The target is an N-acetyltransferase from Bacillales, possibly just one domain of the full protein. Enzymes of this class transfer acetyl groups onto amines.

Target sequence: MNHSIVVERFGIRLRPVTMDDADFIHQLRRSPELSRYIGEISPLASVHRSWLESYLQREDDYYFCIELMSGRPVGTISIYNIVGGRGNWGRWIITPSVPAAASSVWLIFHVAFHILGLSEVYSNTVVDNRSVVSFHESCGLVRTGIEPCGLTIRGVSYDMVIHSAKRDKWPSIQDKLKKPAALEERLLRDEME

The site is mostly helical, taking in the target's C-terminal stretch from Lys176 to Glu193, a segment from Arg130 to Ser138, and residues around Pro99. The binder is an 81-residue minibinder that meets it with helix 3, helix 4 and a C-terminal tail.

Starting binder: MKYSKEELSKKSNEELEEAVREVRADINSFTDDELDEIQLAFLDVRDARKKENPAFARRFLAMLVQLYADALGINSPRPPR

The predicted pose of the binder on its target:
Amino acid sequence: MNHSIVVERFGIRLRPVTMDDADFIHQLRRSPELSRYIGEISPLASVHRSWLESYLQREDDYYFCIELMSGRPVGTISIYNIVGGRGNWGRWIITPSVPAAASSVWLIFHVAFHILGLSEVYSNTVVDNRSVVSFHESCGLVRTGIEPCGLTIRGVSYDMVIHSAKRDKWPSIQDKLKKPAALEERLLRDEME
Amino acid sequence: MKYSKEELSKKSNEELEEAVREVRADINSFTDDELDEIQLAFLDVRDARKKENPAFARRFLAMLVQLYADALGINSPRPPR
Repeated sequence: MNHSIVVERFGIRLRPVTMDDADFIHQLRRSPELSRYIGEISPLASVHRSWLESYLQREDDYYFCIELMSGRPVGTISIYNIVGGRGNWGRWIITPSVPAAASSVWLIFHVAFHILGLSEVYSNTVVDNRSVVSFHESCGLVRTGIEPCGLTIRGVSYDMVIHSAKRDKWPSIQDKLKKPAALEERLLRDEME
Repeated sequence: MKYSKEELSKKSNEELEEAVREVRADINSFTDDELDEIQLAFLDVRDARKKENPAFARRFLAMLVQLYADALGINSPRPPR
């Protein structure tokens, strides 16, 4: 385990990924509906497990499992490539029908700006992943560029749209996330008993 | 309004399910504030009926998760808020 950050709010928790998560992460990233616009990984669980062992040796890379309060894993999210007070946030996947999009973004931005003290976060999203691009922009993230052919998936190259948020914009982004995150918490209430 | 807690409380369980389908079918005609209030109204009525009909409450909650995904733009892009 390469970090010890744990944060929770809105009925979810972000905690460090561990080797115990290897099968969950592998299944999540191999899911046909969830992996359409993410980088391919080996169909072999052993190859993915070796990658995760390598990941755990990295510094300044904050990979989280998203859990419900019950401890059930429902997704992942991360901050990585931290240079000069800027971090890339991503590895963002949520189990279908789990309402945790706004709350997980709230928590990762809280980690970025308040725990890690970053001045800016940015993300790369395949331009064809239109619902995720729309979500970024509805939260007030600023489109700052296009990375041509930034990702190749199953032999097809995709352009990546870049969004960013500076720390001084976090209060306005937080205001946009507040109501959706509260609704997510209401929708998760039965899971919390 | 048409989807207020007061109006939704008068509906049968089947009429509530139809009301969710109506909102989803016309989702872009609502502002973000209206969708927030509509979703809260559906949740309030669902919670009030949970004890008497837990099977309906579970089924209806799944429908409300899908409404939420539409409202947030996860299932289909919406104009920015």

All structures and outcomes here come from a prediction model rather than measurement, so real binding may differ. Each step mutates the working design, meaning the best binder so far.

## Step 1: Gln39 to Asp

Compared with the working design, the binder carrying Gln39 to Asp shows a large loss of predicted affinity. Gln39, in helix 3, rests against the target's Leu183. The variant has no reliable pose to inspect, but a shorter, charged side chain is plausibly a poor neighbor for leucine. Gln39 stays.

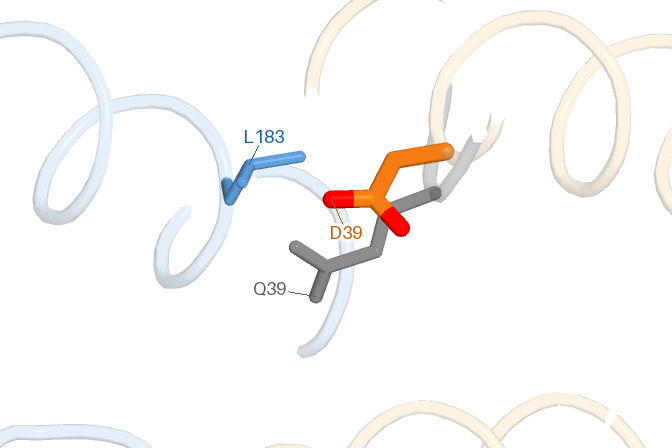
Gln39 to Asp near target Leu183, with the variant laid onto the earlier pose, the old side chain gray, the new one orange and the target blue. Each close-up shows one of several predicted models, with close polar atoms joined by dashes; the text goes by what most predictions agree on, which may be fewer bonds.

## Step 2: Pro77 to Arg

Pro77 to Arg produces looser predicted binding than the working design. The tail proline lies against target Arg130, whereas arginine only grazes target Ser134. Elsewhere, the binder loses Asp33's salt bridge to target Lys179, Leu40's contact with Leu183, and Tyr68's hydrogen bond to the Pro180 backbone. Proline's rigidity may help seat the tail, and it is kept.

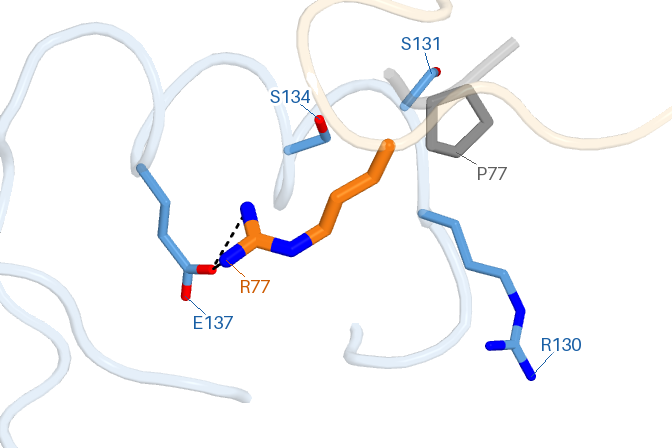
Pro77 to Arg, with target Arg130, Ser131, Ser134 and Glu137.

## Step 3: Leu43 to Asp

What Leu43 to Asp does, basically, is sharply reduce predicted binding. Leu43, in helix 3, covers the target's Arg186 and Leu187. Aspartate forms salt bridges with target Arg186 and Arg189 instead, but binder Asp47 loses its own bridge to Arg186, and binder Arg46 ends up near the like-charged Arg189. The new charge pairs apparently cannot repay the lost nonpolar contact, so Leu43 stays.

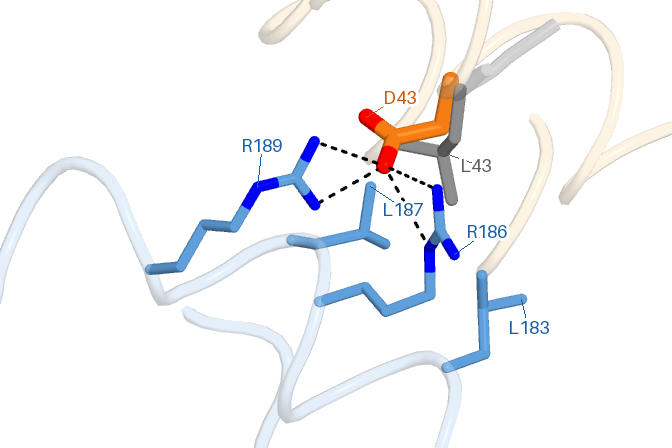
Leu43 to Asp, with target Leu183, Arg186, Leu187 and Arg189.

## Step 4: Tyr68 to Leu

Against the working design, the binder carrying Tyr68 to Leu shows essentially unchanged predicted affinity. Tyr68, in helix 4, touches the target's Pro99, Pro180, Leu183, Glu184 and Leu187, and hydrogen-bonds to Glu184 and the Pro180 backbone. Leucine keeps only the packing against Leu183, Glu184 and Leu187. Tyrosine's hydrogen bonds may bring little net benefit, since burying polar groups has a cost. With nothing gained, Tyr68 remains.

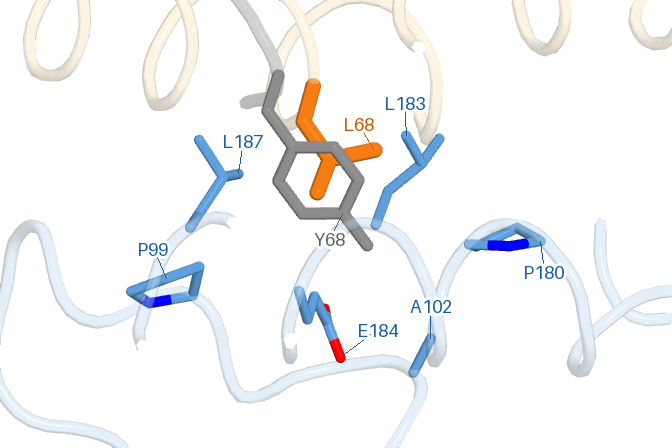
Tyr68 to Leu, with target Pro99, Pro180, Leu183, Glu184 and Leu187.

## Step 5: Leu61 to Phe, Leu72 to Met

Together, Leu61 to Phe and Leu72 to Met produce much looser modelled binding. Both sit in helix 4. Phe61 keeps leucine's contact with target Leu187 and adds Asp190, while Met72 keeps target Phe135 but lets go of Pro180. The pose shifts, taking binder Val65 off Leu187 and Tyr68 off Pro180. Either new shape could be unseating the helix, and both are dropped.

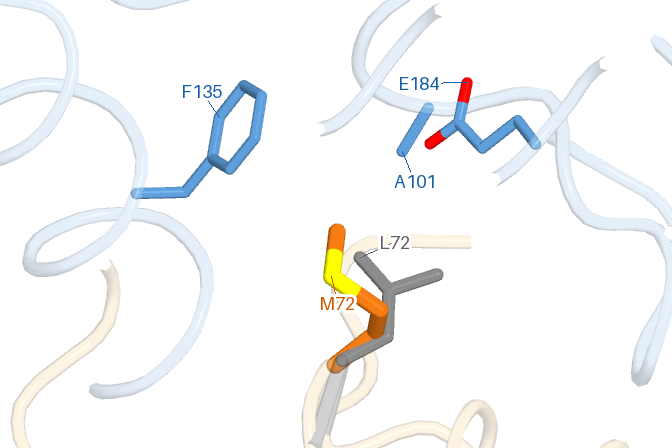
Leu72 to Met, with target Ala101, Phe135 and Glu184 and the old binder laid onto the new pose.

## Step 6: Leu40 to Phe

Leu40 to Phe strengthens predicted binding. In helix 3, leucine touches only the target's Leu183, while the broader ring also covers Ala182, which probably buries more nonpolar surface. Binder Glu37 takes over from Asp33 as the partner of target Lys179. Binder Lys50 gains a salt bridge to Glu193, and Leu43 a backbone hydrogen bond to Arg186. Phe40 joins the working design.

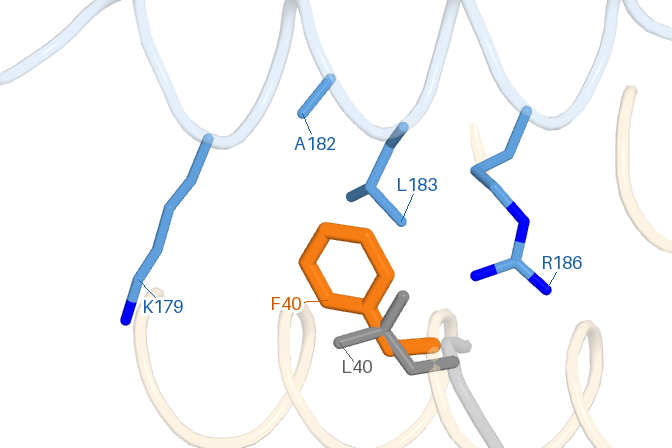
Leu40 to Phe, with target Lys179, Ala182, Leu183 and Arg186.

## Step 7: Met1 to Gly

The binder carrying Met1 to Gly shows about the same computed affinity as the working design. Neither residue makes lasting contact with the target from this N-terminal position, so the side chain has little to offer the interface. Met1 is retained.

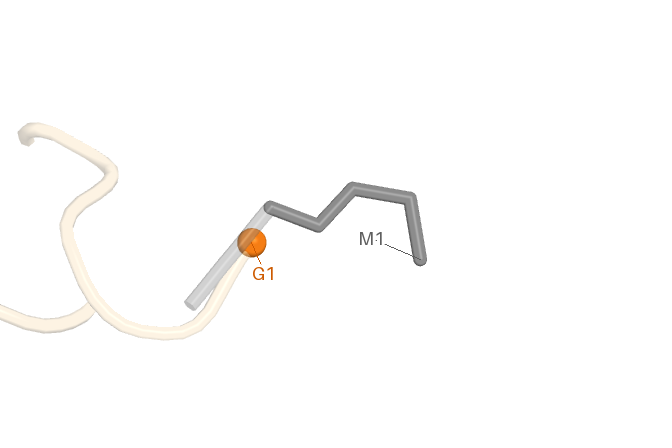
Met1 to Gly, with no target residue close enough to draw.

## Step 8: Phe40 to Leu, Arg81 to Met

Phe40 to Leu with Arg81 to Met produces far looser predicted binding. Position 40 gives up target Ala182 again. At the tail's tip, Arg81 lies against target Ser138, whereas methionine reaches Trp89, Trp92 and His136 and makes a backbone hydrogen bond with Arg91. The pose moves, and binder Pro77 and Arg78 lose their holds on target Arg130 and Ser134.

Step 6 suggests the reversion explains part of the loss, and the relocated tail may add to it. Neither mutation is kept.

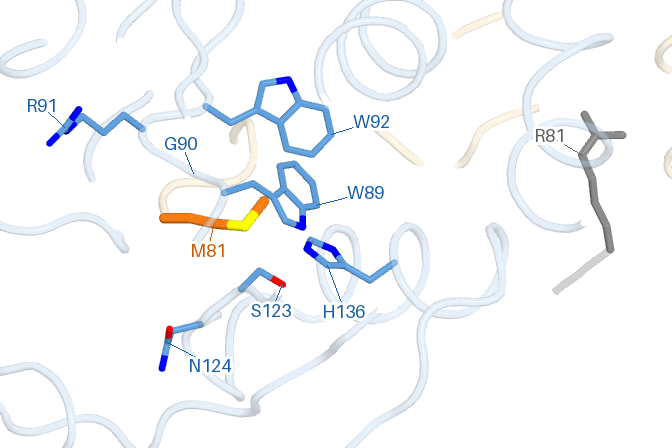
Arg81 to Met, with target Trp89, Arg91, Trp92 and His136 and the old binder laid onto the new pose.

## Step 9: Glu52 to Ala, Tyr68 to His

What Glu52 to Ala and Tyr68 to His do together is boost predicted binding. Position 52, in helix 3, has no stable target contact either way. His68 keeps the target's Pro180, Glu184 and Leu187, including the hydrogen bond to Glu184, but gives up Pro99, Leu183 and the bond to Pro180's backbone. Binder Val65 now reaches Pro99, and Phe40 reaches Lys179.

The smaller ring may let the helices settle better, though alanine could also help by stabilizing its helix. The credit cannot be split, and both mutations enter the working design.

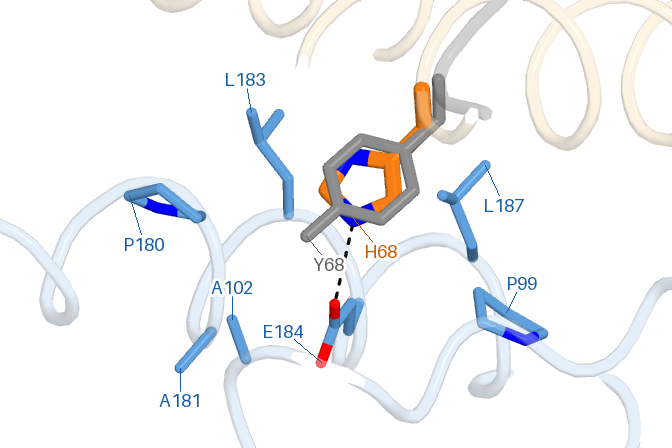
Tyr68 to His, with target Pro99, Pro180, Leu183, Glu184 and Leu187.

## Step 10: Gln66 to Asn, Ile74 to Leu

Relative to the working design, the binder carrying Gln66 to Asn and Ile74 to Leu shows no real change in predicted affinity. Shortening Gln66, in helix 4, removes its hydrogen bond to target Ser97. In the tail, Leu74 preserves the backbone hydrogen bond to target Ser131 and adds contact with Phe135. The effects may be small or may cancel, and neither mutation is adopted.

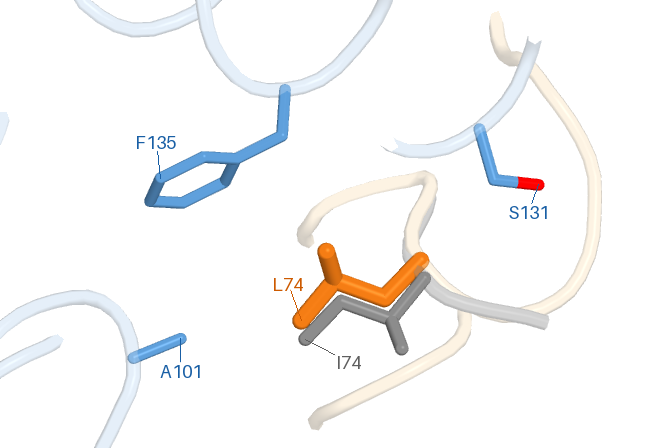
Ile74 to Leu, with target Ala101, Ser131 and Phe135.

## Step 11: Asn75 to Gln

Asn75 to Gln produces roughly equivalent modelled binding. The tail asparagine only brushes target Ser131, and the longer amide finds no steady partner. Binder Leu43 regains its backbone hydrogen bond to target Arg186, without evident benefit. Asn75 stays.

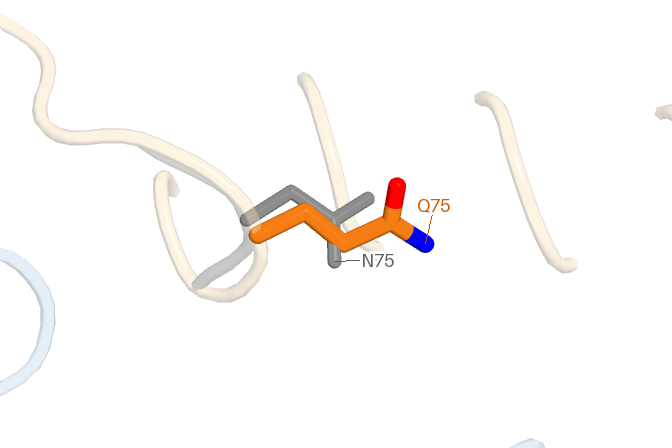
Asn75 to Gln, with no target residue near enough to show.

## Step 12: Gln66 to Asn, His68 to Arg

Gln66 to Asn with His68 to Arg cuts predicted binding sharply. Asn66 again misses target Ser97. Arg68 forms a salt bridge with target Glu184, hydrogen-bonds to the Pro180 backbone, and touches Leu183 and Leu187. However, the pose shifts, and binder Asp36, Val65 and Leu72 lose Leu183, Pro99 and Pro180, respectively.

Asn66 was tolerated alongside Leu74 in step 10, so arginine is the likelier cause, perhaps being too long to fit without displacing its neighbors. Both are discarded.

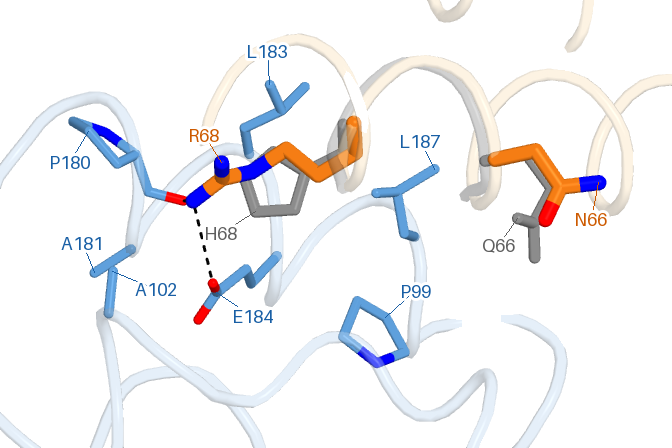
His68 to Arg and Gln66 to Asn, with target Pro99, Pro180, Leu183, Glu184 and Leu187.

## Step 13: Leu64 to Ile, Leu72 to Tyr

The binder carrying Leu64 to Ile and Leu72 to Tyr shows lower predicted affinity than the working design. In helix 4, Ile64 makes firmer contact with target Leu187, while Tyr72 keeps Pro180 but loses Phe135. Binder Ile74 picks up target Trp92, but Pro77 and Arg78 release Arg130 and Ser134. Tyrosine's bulk may redirect the tail, although the mutations are not tested apart. Both leucines stay.

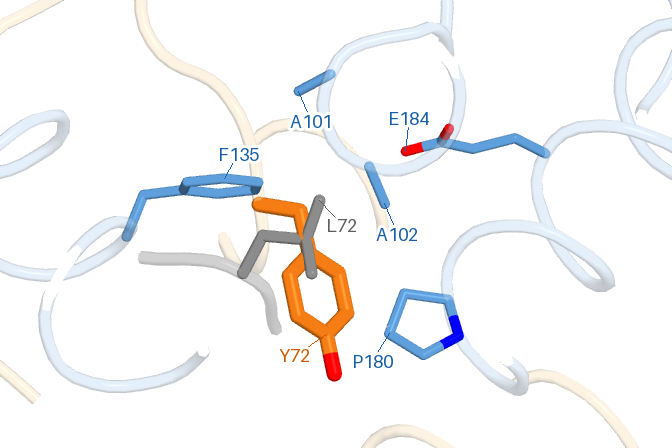
Leu72 to Tyr, with target Ala101, Ala102, Phe135, Pro180 and Glu184.

## Step 14: Ser76 to Asn

Ser76 to Asn gives computed binding on a par with the working design. Both small polar side chains merely skim target Ser131, so this tail position seems to contribute little. Ser76 is kept.

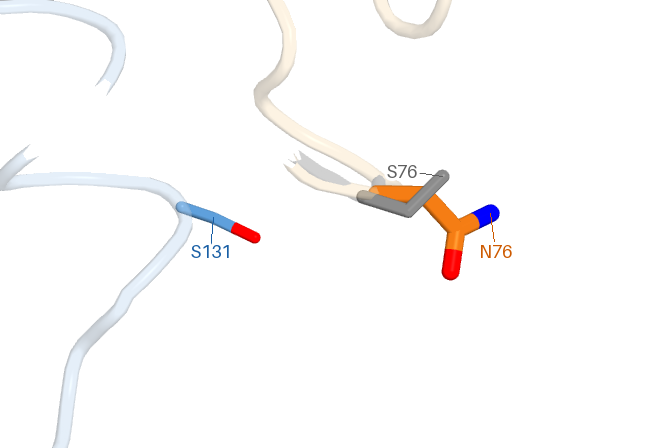
Ser76 to Asn, beside target Ser131.

## Step 15: Glu37 to Arg, Leu64 to Tyr

What Glu37 to Arg and Leu64 to Tyr do is greatly reduce predicted binding. Glu37, in helix 3, pairs with target Lys179, and Leu64 sits at the fringe of target Leu187. The model cannot place this variant with confidence, so its contacts are unknown. Arginine could repel Lys179, and tyrosine could crowd the interface. Neither goes forward.

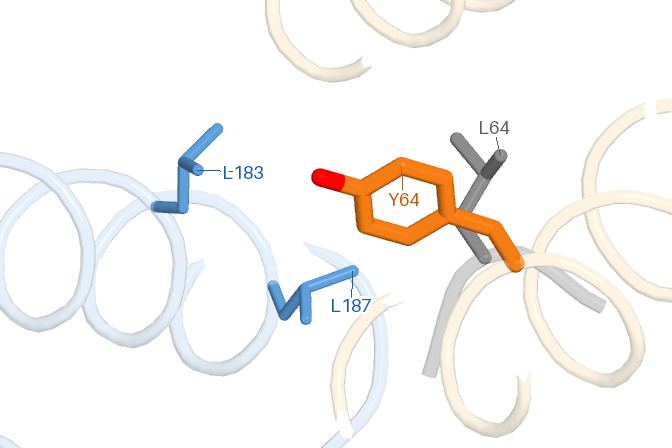
Leu64 to Tyr, with target Leu183 and Leu187.

## Step 16: Phe40 to Ser, His68 to Ile

Next to the working design, the binder carrying Phe40 to Ser and His68 to Ile shows a steep drop in predicted affinity. Ser40 trades the ring's coverage of target Lys179, Ala182 and Leu183 for a hydrogen bond to Arg186, and binder Glu37 loses its salt bridge. Ile68 touches target Leu183, Glu184 and Leu187, but loses Pro180 and the hydrogen bond to Glu184.

Leucine at 68 was tolerated with similar contacts, which points toward the missing phenylalanine, though isoleucine may also cost something. Both are rejected.

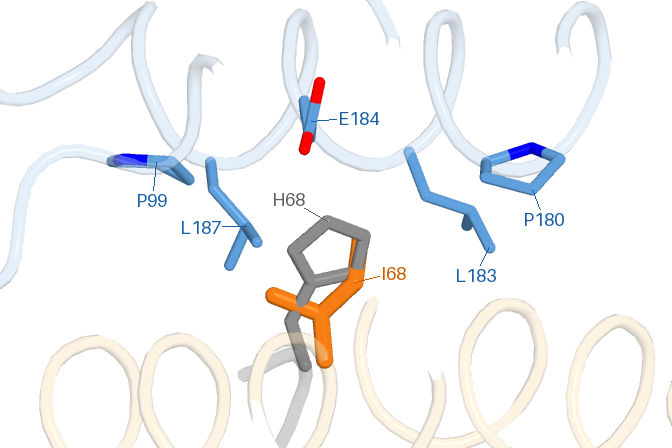
His68 to Ile, with target Pro99, Pro180, Leu183, Glu184 and Leu187.

## Step 17: Leu43 to Asn, Gly73 to Pro

Leu43 to Asn with Gly73 to Pro produces much weaker modelled binding. Asn43 still touches target Arg186 but, like aspartate earlier, loses Leu187. Just past helix 4, Gly73 makes a backbone hydrogen bond to target Ser131, while proline, which is stiffer and has no backbone NH, only leans against it. The pose shifts, and the tail loses target Arg130 and Ser134. Either mutation could be responsible, and neither is kept.

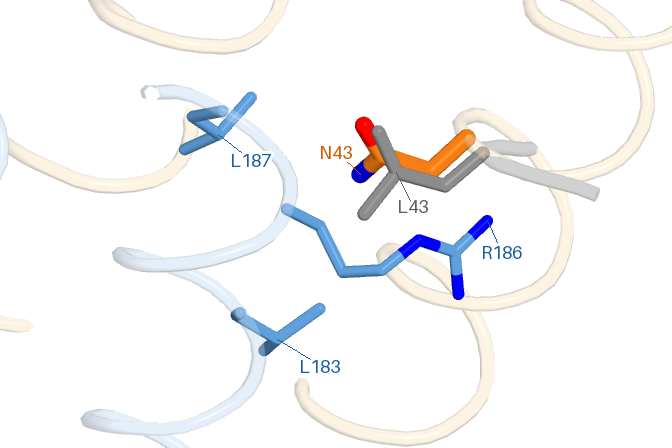
Leu43 to Asn, with target Leu183, Arg186 and Leu187.

## What this target wants

The best design overall comes from step 9 and carries Leu40 to Phe, Glu52 to Ala and Tyr68 to His. It is predicted to bind far better than the starting binder, with a confidently modelled interface.

Final binder: MKYSKEELSKKSNEELEEAVREVRADINSFTDDELDEIQFAFLDVRDARKKANPAFARRFLAMLVQLHADALGINSPRPPR

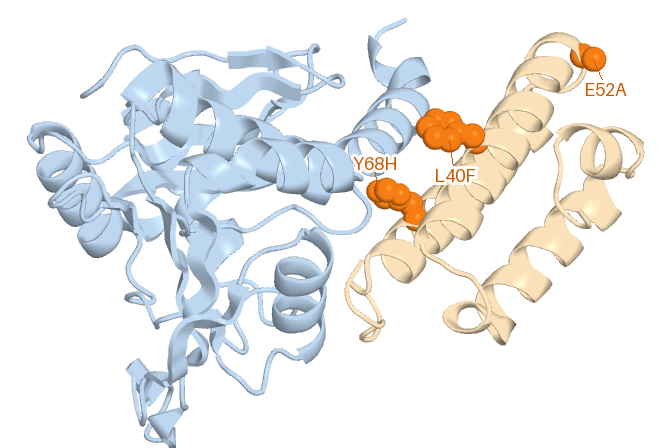
The final complex, with the target pale blue, the binder pale orange and the side chains that differ from the start as orange spheres.

The predictions favor nonpolar coverage of the target's Ala182, Leu183 and Leu187. On the binder, that means phenylalanine at 40 and leucine at 43, supported by Gln39, Leu61 and Val65. Histidine at 68, hydrogen-bonded to target Glu184, is favored in combination with Ala52, though tyrosine and leucine are also workable. Leucine at 72 spans target Phe135 and Pro180, which neither methionine nor tyrosine manages.

Around this core, the favored design matches charges: binder Glu37 with target Lys179, Asp44 and Asp47 with Arg186, Arg46 and Lys50 with Asp190, and Lys50 also with Glu193. Its tail holds target Ser131 and Ser134 through the backbone of Gly73, Ile74 and Arg78, with Pro77 against Arg130. The substitutions tried at binder positions 1, 75 and 76 make little difference.

The predictions disfavor aspartate at 39 or 43 and arginine at 77. Less certainly, since they come paired with other mutations, they disfavor serine at 40, asparagine at 43, arginine at 37 or 68, aromatics at 61, 64 or 72, proline at 73 and methionine at 81. Above all, they argue against gaining a salt bridge or hydrogen bond at the expense of nonpolar packing or the binder's overall seating.